# Fitting an antibody to a metal-dependent transcriptional regulator

This site asks a binder to handle two kinds of chemistry at once. Its mostly helical surface mixes hydrophobic side chains with glutamates and arginines, so an antibody must cover nonpolar atoms without leaving buried charges unpaired. The target is a metal-dependent transcriptional regulator from a Tissierellia bacterium, and the binder is an antibody Fv.

Target sequence: MKLYESAEDYLETILMLSEELEQVRSVDVANKMSFSKASVSVAMKKLREQNLVEFDSDGGIHLLPKGREIAERVYQKHMAIARFLRQIGVDPVTATQEACKIEHDISEDTFLKLIAHSQAIEEMKNS

Starting design: VH: EVQLVESGGGLVKPGGSLKLSCAASGFYFFLFDMSWVRQTPEKRLEWVATIDQYENEKYYPDSVKGRFTISRDNAKNSLYLQMSSLRSEDTAMYYCARIFPFTEKNPRFKYWGQGTSVTVSS VL: EIVLTQSPALMAASPGEKVTITCSVSLSDSNSKLFWYQQKSETSPKPWIYGTSKLESGVPVRFSGSGSGTSYSLTISSMEAEDAATYYCQQNSDNPSTFGGGTKLEIK

Modelled complex:
Amino acid sequence: MKLYESAEDYLETILMLSEELEQVRSVDVANKMSFSKASVSVAMKKLREQNLVEFDSDGGIHLLPKGREIAERVYQKHMAIARFLRQIGVDPVTATQEACKIEHDISEDTFLKLIAHSQAIEEMKNS
Amino acid sequence: EVQLVESGGGLVKPGGSLKLSCAASGFYFFLFDMSWVRQTPEKRLEWVATIDQYENEKYYPDSVKGRFTISRDNAKNSLYLQMSSLRSEDTAMYYCARIFPFTEKNPRFKYWGQGTSVTVSS
Amino acid sequence: EIVLTQSPALMAASPGEKVTITCSVSLSDSNSKLFWYQQKSETSPKPWIYGTSKLESGVPVRFSGSGSGTSYSLTISSMEAEDAATYYCQQNSDNPSTFGGGTKLEIK
């Protein structure tokens, strides 16, 4: 796993959990990603040192502006790829999981062409 | 950078029709539910319409239901509001707004355009 | 339909003063969350507080949100000139989504 790719996955996870939970803690991230608490603790320290997240006095994790920007961009790419996978018959759980893997390994240009094809399929279904 | 640019506003007589447009850029438009929100001359904010990302579900408050139709063209990154049977109380600044994909848990209007003005007057 | 009543409609505060703006909700829902928007003159509203108490990215830490049931508030711990704006609360837990009437906050 590339260092920047794992940081992106952590930031996206924090974004998603912050919309579901009253407060996002390291344990919530560990549970969501099925990682050890030790691994998550190391990752959160690195994200804080990079000014992407901060911790409040209650131990809650919050995205800083740059961290949120990255998280939103990554989330959108994963969502778009997951939508395409569902269009071709992949079940929703698998589509979500594999979209993350695919996004990490394709270029921006490939992603945009995939999205253009996905939109064309949706337009045919709605016409 | 997320940008939403509304157009098509103007002066219209009661009973008339008008179609508003919103051009979107800086994000993957087809992934998002989109809304119109208006601000009256008295500065009240009112939700007007929402359309889902697939163009399948459209929602309106009773105040505009049957008179307004929201639509979108995902290939053109464009959102529309067709207004008919306009009334003086429809006079407002109309904003195009993007709903963040976290809908029912914390649905909110995250990004707003600058608005287009609609005046319904004799 | 849920009615949100903001109080006061208009207020002024000196630099450094604590400011509290309230939003009363006509129906109690134990799972309700409130949203706040800041609007400055001639601009569109900006999301400010979500989920009752969470600050949107870039919002100064002097802002806070609280409340439950039928009573919610937005607080500025120490007023600054740039905080002069109109603040709107919103509920989106029941259809139709509705907004408060706004509180115009001026600097003295």

Every structure and outcome here is computed, and none comes from a binding measurement. Residues are numbered sequentially along each chain, not by an antibody scheme. Each round edits the parent, meaning the best design so far.

## Round 1

Light-chain Ser57, in CDR-L2, only grazes target Leu64, Pro65 and Arg68. What does Ser57Thr do?

Prediction: The edit is predicted to strengthen binding and is carried forward. Thr57 rests against target Pro65 and Arg68 and hydrogen-bonds to the arginine. Its extra methyl group probably improves the fit while helping to orient the hydroxyl.

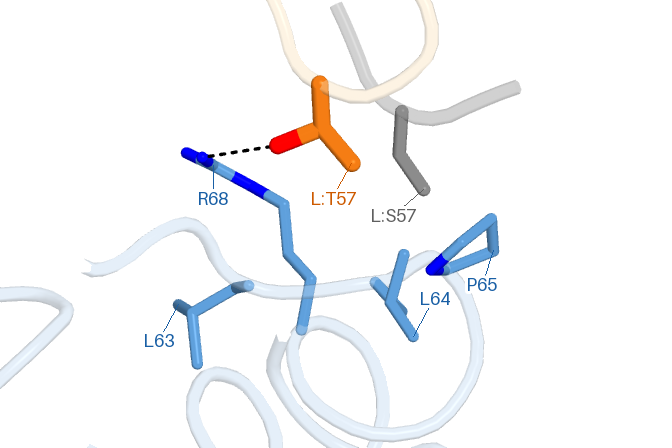
Light-chain Ser57Thr is shown with the old side chain in gray, the new one in orange, and target Leu63, Leu64, Pro65 and Arg68 in blue. Each close-up shows one of several predicted models, with close polar atoms joined by dashes; the text follows the consensus of the predictions, so the two can differ.

## Round 2

In CDR-H1, heavy-chain Tyr28 lies against target Gln76, Lys77, Phe111 and Ile115, hydrogen-bonding to Glu108 and, through backbone, to Gln76. In CDR-H3, heavy-chain Phe102 contacts target Leu15, Glu19 and Tyr75. How does Tyr28Phe/Phe102Ile fare?

Prediction: Stronger binding is predicted, and both edits enter the parent. Phe28 keeps the backbone bond and contacts target Gln76, Phe111 and Leu112. Ile102 meets target Tyr75 and Met79, with a backbone hydrogen bond to Tyr75, while heavy-chain Phe100 now reaches target Leu15. Better nonpolar packing is plausible, but neither edit can be credited alone.

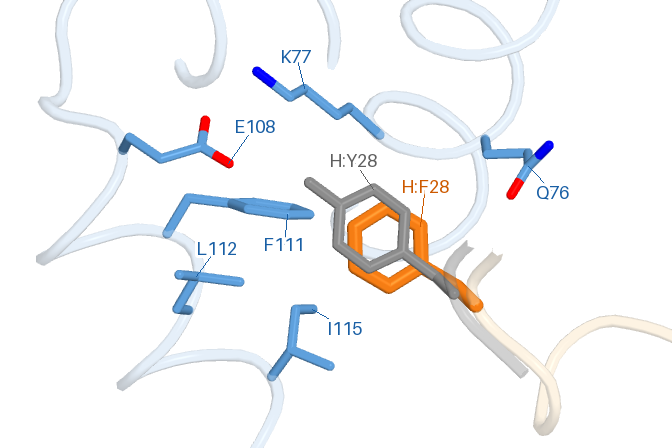
Heavy-chain Tyr28Phe is shown among target Gln76, Lys77, Glu108, Phe111, Leu112 and Ile115.

## Round 3

Heavy-chain Phe28 now sits against target Gln76, Phe111 and Leu112, with a backbone hydrogen bond to Gln76. What follows from Phe28Pro?

Prediction: Proline is predicted to weaken binding greatly, so the parent stays. The variant cannot be placed reliably on the target, leaving its contacts unknown. Losing the aromatic ring probably matters, and proline may also distort the loop.

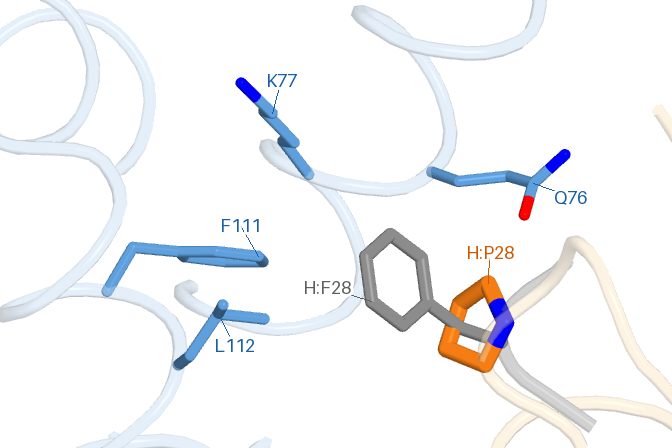
Heavy-chain Phe28Pro is overlaid on the parent's pose beside target Gln76, Lys77, Phe111 and Leu112.

## Round 4

Heavy-chain Tyr111, in CDR-H3, hydrogen-bonds to target Glu72. What happens when Tyr111Phe removes its hydroxyl?

Prediction: Binding is expected to stay about the same, and the parent keeps tyrosine. The phenylalanine makes no lasting contact with the target. The lost bond apparently contributes little, perhaps because water can replace it.

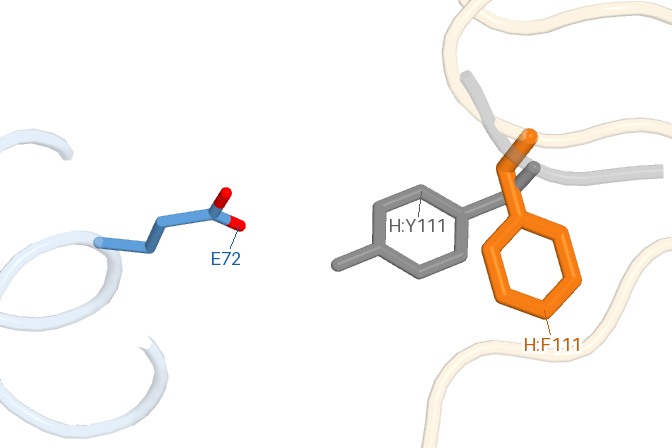
Heavy-chain Tyr111Phe is shown beside target Glu72.

## Round 5

Heavy-chain Phe30, in CDR-H1, presses against target Ala80, Arg83, Ile115 and Gln119, with a backbone hydrogen bond to Arg83. What is the effect of Phe30Gln?

Prediction: Much weaker binding is predicted, and the edit is dropped. Gln30 still touches target Ile115 and Gln119, with a backbone bond to the latter, but leaves Ala80 and Arg83. Although new contacts form elsewhere, heavy-chain Leu31 loses target Met79, and heavy-chain Phe100 loses target Leu15 and Tyr75. The ring seems to seat the wider interface in a way that a flexible amide cannot.

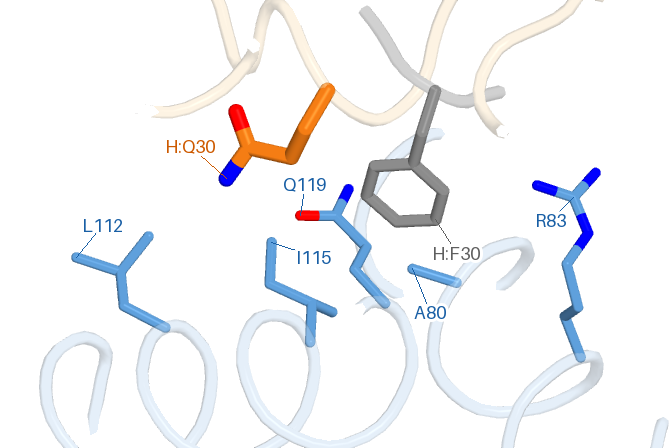
Heavy-chain Phe30Gln is shown with target Ala80, Arg83, Ile115 and Gln119.

## Round 6

Heavy-chain Phe28Gln puts a polar side chain where the ring meets target Gln76, Phe111 and Leu112. How does binding respond?

Prediction: It is predicted to weaken sharply, and Phe28 remains. No trustworthy bound arrangement emerges. Glutamine lacks proline's backbone restrictions, so the missing ring is the likeliest common cause of the losses at this position.

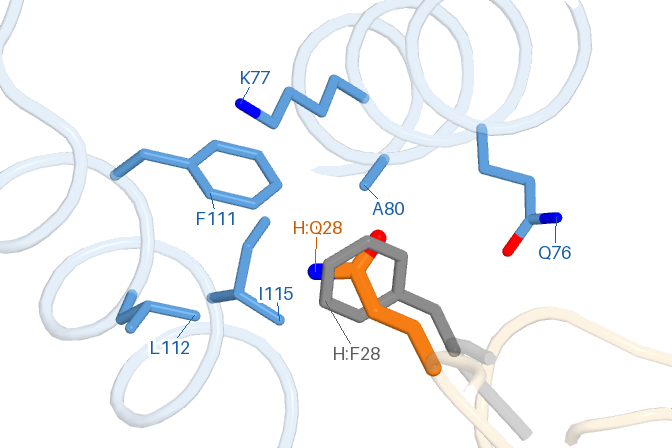
Heavy-chain Phe28Gln is overlaid on the parent's pose near target Gln76, Phe111, Leu112 and Ile115.

## Round 7

Heavy-chain Lys110, in CDR-H3, holds its positive charge near that of target Arg68. What does Lys110Tyr change?

Prediction: Tyrosine is predicted to strengthen binding, and this variant becomes the parent. Tyr110 lies against target Arg68 and hydrogen-bonds to it. Among other shifts, heavy-chain Phe100 trades target Tyr75 for Arg68, and heavy-chain Asn106 gains a hydrogen bond to target Glu19. The benefit probably comes from replacing a repelling charge with a neutral ring.

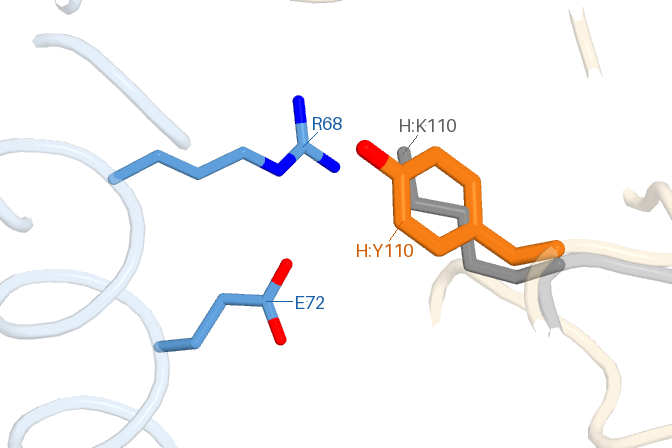
Heavy-chain Lys110Tyr is shown with target Arg68 and Glu72.

## Round 8

Light-chain Thr57 touches target Pro65 and Arg68 and hydrogen-bonds to the latter. What comes of Thr57Phe?

Prediction: This edit is predicted to weaken binding and is not kept. Phe57 covers target Leu64, Pro65 and Arg68 but forfeits the hydrogen bond. Losses elsewhere include the salt bridge from heavy-chain Arg98 to target Glu72. The added bulk may shift the antibody, with too little packing gained to compensate.

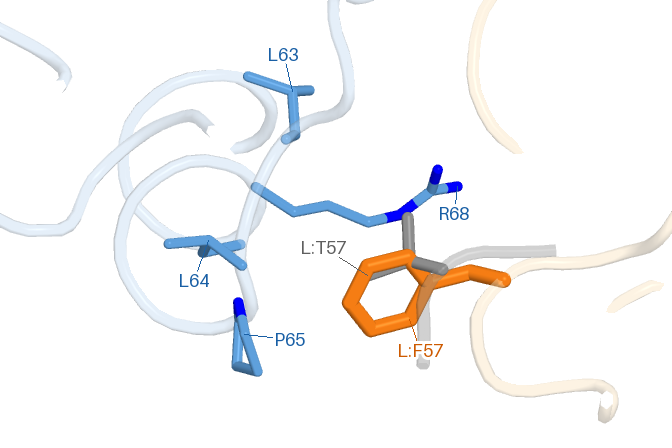
Light-chain Thr57Phe is shown beside target Leu64, Pro65 and Arg68.

## Round 9

Heavy-chain Leu31, in CDR-H1, contacts target Gln76, Met79 and Ala80. Heavy-chain Tyr54, in CDR-H2, leans on target Arg83 and hydrogen-bonds to Arg86. What does Leu31Ile/Tyr54Trp do?

Prediction: Together the edits are predicted to weaken binding, so the parent stands. Ile31 keeps the same neighbors, while Trp54 touches target Arg83, Arg86 and Gln87 without the hydrogen bond. Heavy-chain Asn106 and Tyr111 also lose bonds to target Glu19 and Glu72, respectively. Poorer polar pairing may contribute, but the effects of the edits cannot be separated.

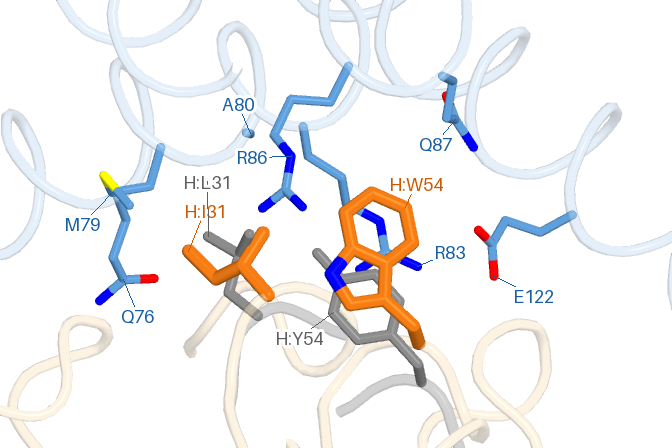
Heavy-chain Leu31Ile/Tyr54Trp is shown with target Gln76, Met79, Ala80, Arg83, Arg86 and Gln87.

## Round 10

Heavy-chain Phe32, in CDR-H1, rests on target Gln76, and light-chain Ser53, in CDR-L2, hydrogen-bonds to target Glu22. How does Phe32Ala/Ser53Phe compare with the parent?

Prediction: Binding is predicted to weaken, and neither edit is retained. Ala32 has no persistent target contact, and Phe53 merely brushes target Glu22. Heavy-chain Phe30 also loses target Ala80, and light-chain Tyr50 loses target Glu19. Lost packing, the lost hydrogen bond or both could be responsible.

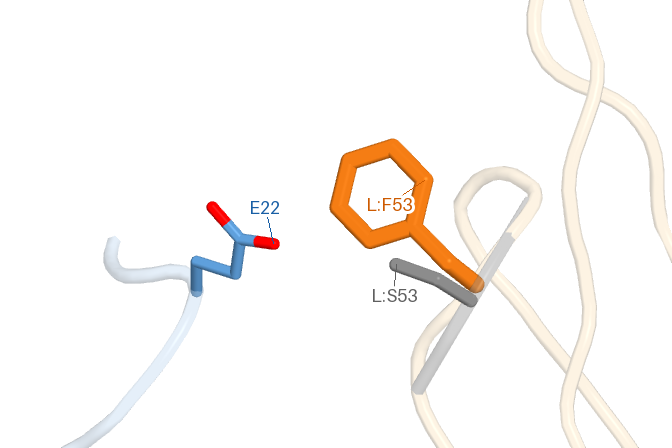
Light-chain Ser53Phe is shown next to target Glu22.

## Round 11

Heavy-chain Ile102 lies against target Tyr75. What happens with Ile102Thr, which is smaller and more polar?

Prediction: Predicted binding is essentially unchanged, and isoleucine stays. Thr102 hydrogen-bonds to target Tyr75, while contacts elsewhere are both gained and lost. A polar contact with this tyrosine seems to serve about as well as a nonpolar one.

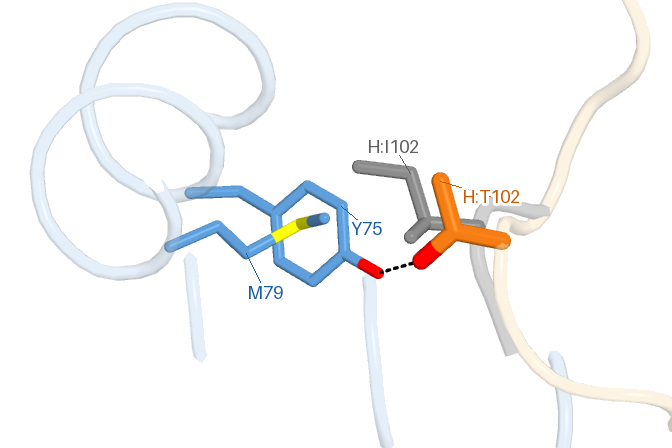
Heavy-chain Ile102Thr is shown with target Tyr75 and Met79.

## Round 12

Heavy-chain Pro101, in CDR-H3, has no consistent target contact in the parent. What is the effect of Pro101His?

Prediction: Little change in binding is expected, so the parent keeps proline. His101 only skims target Tyr75, while heavy-chain Phe100 and Tyr111 lose their contacts with target Arg68 and Glu72, respectively. The position probably lies too far toward the edge for either side chain to contribute much.

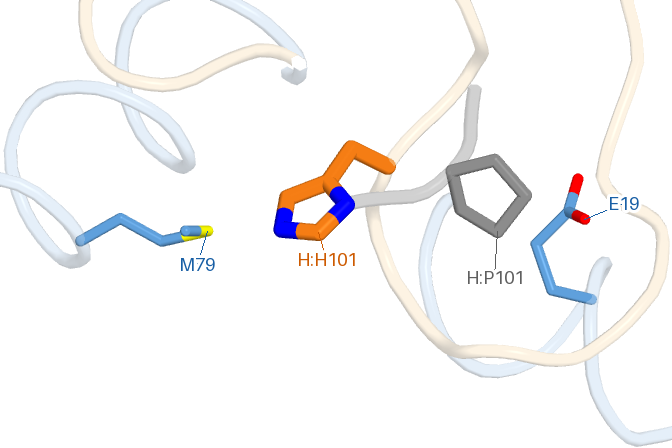
Heavy-chain Pro101His is shown with target Glu19 and Met79.

## Round 13

Heavy-chain Tyr110 meets target Arg68 through both packing and a hydrogen bond. How does Tyr110Phe fare?

Prediction: The variant is about level with the parent in predicted binding and is not adopted. Phe110 still lies against target Arg68, without the bond. This suggests that the gain in round 7 owes more to the ring or to removing the charge than to the hydroxyl.

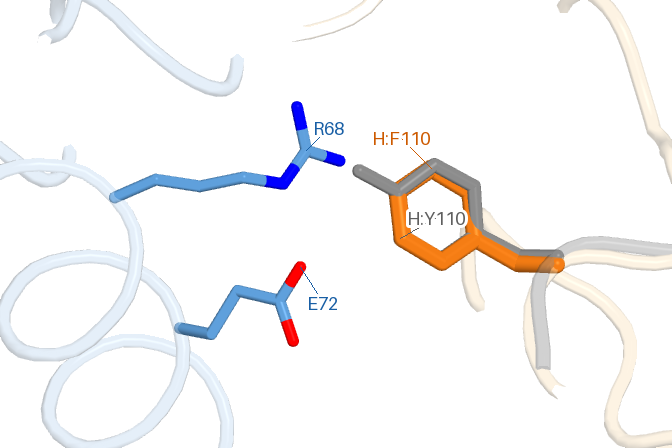
Heavy-chain Tyr110Phe is shown beside target Arg68 and Glu72.

## Round 14

Light-chain Thr57 sits against target Pro65 and Arg68, hydrogen-bonded to the arginine. What does the longer polar side chain of Thr57Gln do?

Prediction: Glutamine is predicted to weaken binding, so threonine remains. Gln57 bonds to the backbone of target Leu63 and still touches Arg68, but gives up the Pro65 contact and the Arg68 bond. With serine and phenylalanine also less favored, the position appears to suit threonine's combination of compact branching and a hydroxyl.

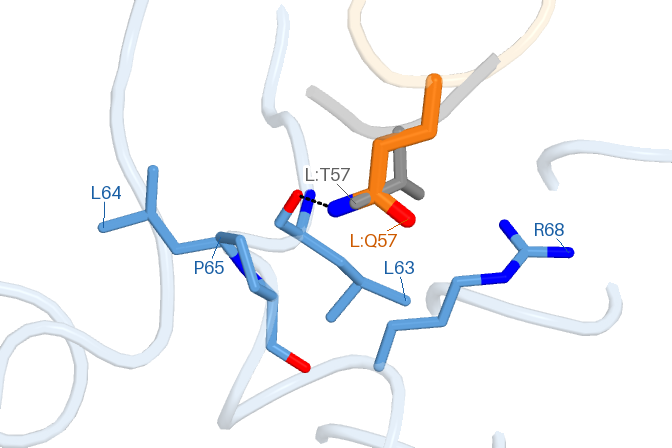
Light-chain Thr57Gln is shown among target Leu63, Leu64, Pro65 and Arg68.

## The resulting design

The best design combines light-chain Ser57Thr with heavy-chain Tyr28Phe/Phe102Ile/Lys110Tyr. It is predicted to bind far more strongly than the starting design, and its interface is modelled with confidence.

Final design: VH: EVQLVESGGGLVKPGGSLKLSCAASGFFFFLFDMSWVRQTPEKRLEWVATIDQYENEKYYPDSVKGRFTISRDNAKNSLYLQMSSLRSEDTAMYYCARIFPITEKNPRFYYWGQGTSVTVSS VL: EIVLTQSPALMAASPGEKVTITCSVSLSDSNSKLFWYQQKSETSPKPWIYGTSKLETGVPVRFSGSGSGTSYSLTISSMEAEDAATYYCQQNSDNPSTFGGGTKLEIK

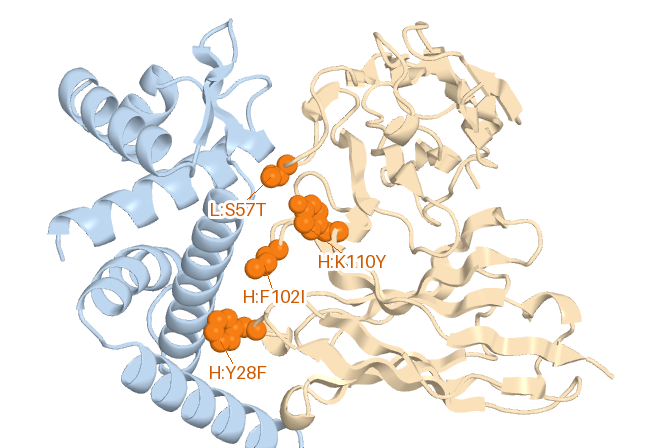
The whole final complex is shown with the target in pale blue, the binder in pale orange and the side chains that differ from the start as orange spheres.

## What this target wants from a binder

The predictions most clearly favor aromatic rings in CDR-H1: heavy-chain Phe28 against target Gln76, Phe111 and Leu112, and heavy-chain Phe30 against target Ala80, Arg83, Ile115 and Gln119. Around target Arg68, they favor a neutral ring, tyrosine or phenylalanine, at heavy-chain 110 and a threonine at light-chain 57. Heavy-chain positions 101, 102 and 111 are more forgiving, tolerating histidine, threonine and phenylalanine, respectively. Heavy-chain Arg98 and Arg108 form modelled salt bridges with target Glu72 and Glu19, though no round edits them.

The predictions argue against proline or glutamine at heavy-chain 28, glutamine at heavy-chain 30, lysine at heavy-chain 110, and long or bulky side chains at light-chain 57. On the weaker evidence of paired edits, they also favor keeping heavy-chain Leu31, Phe32 and Tyr54 and light-chain Ser53.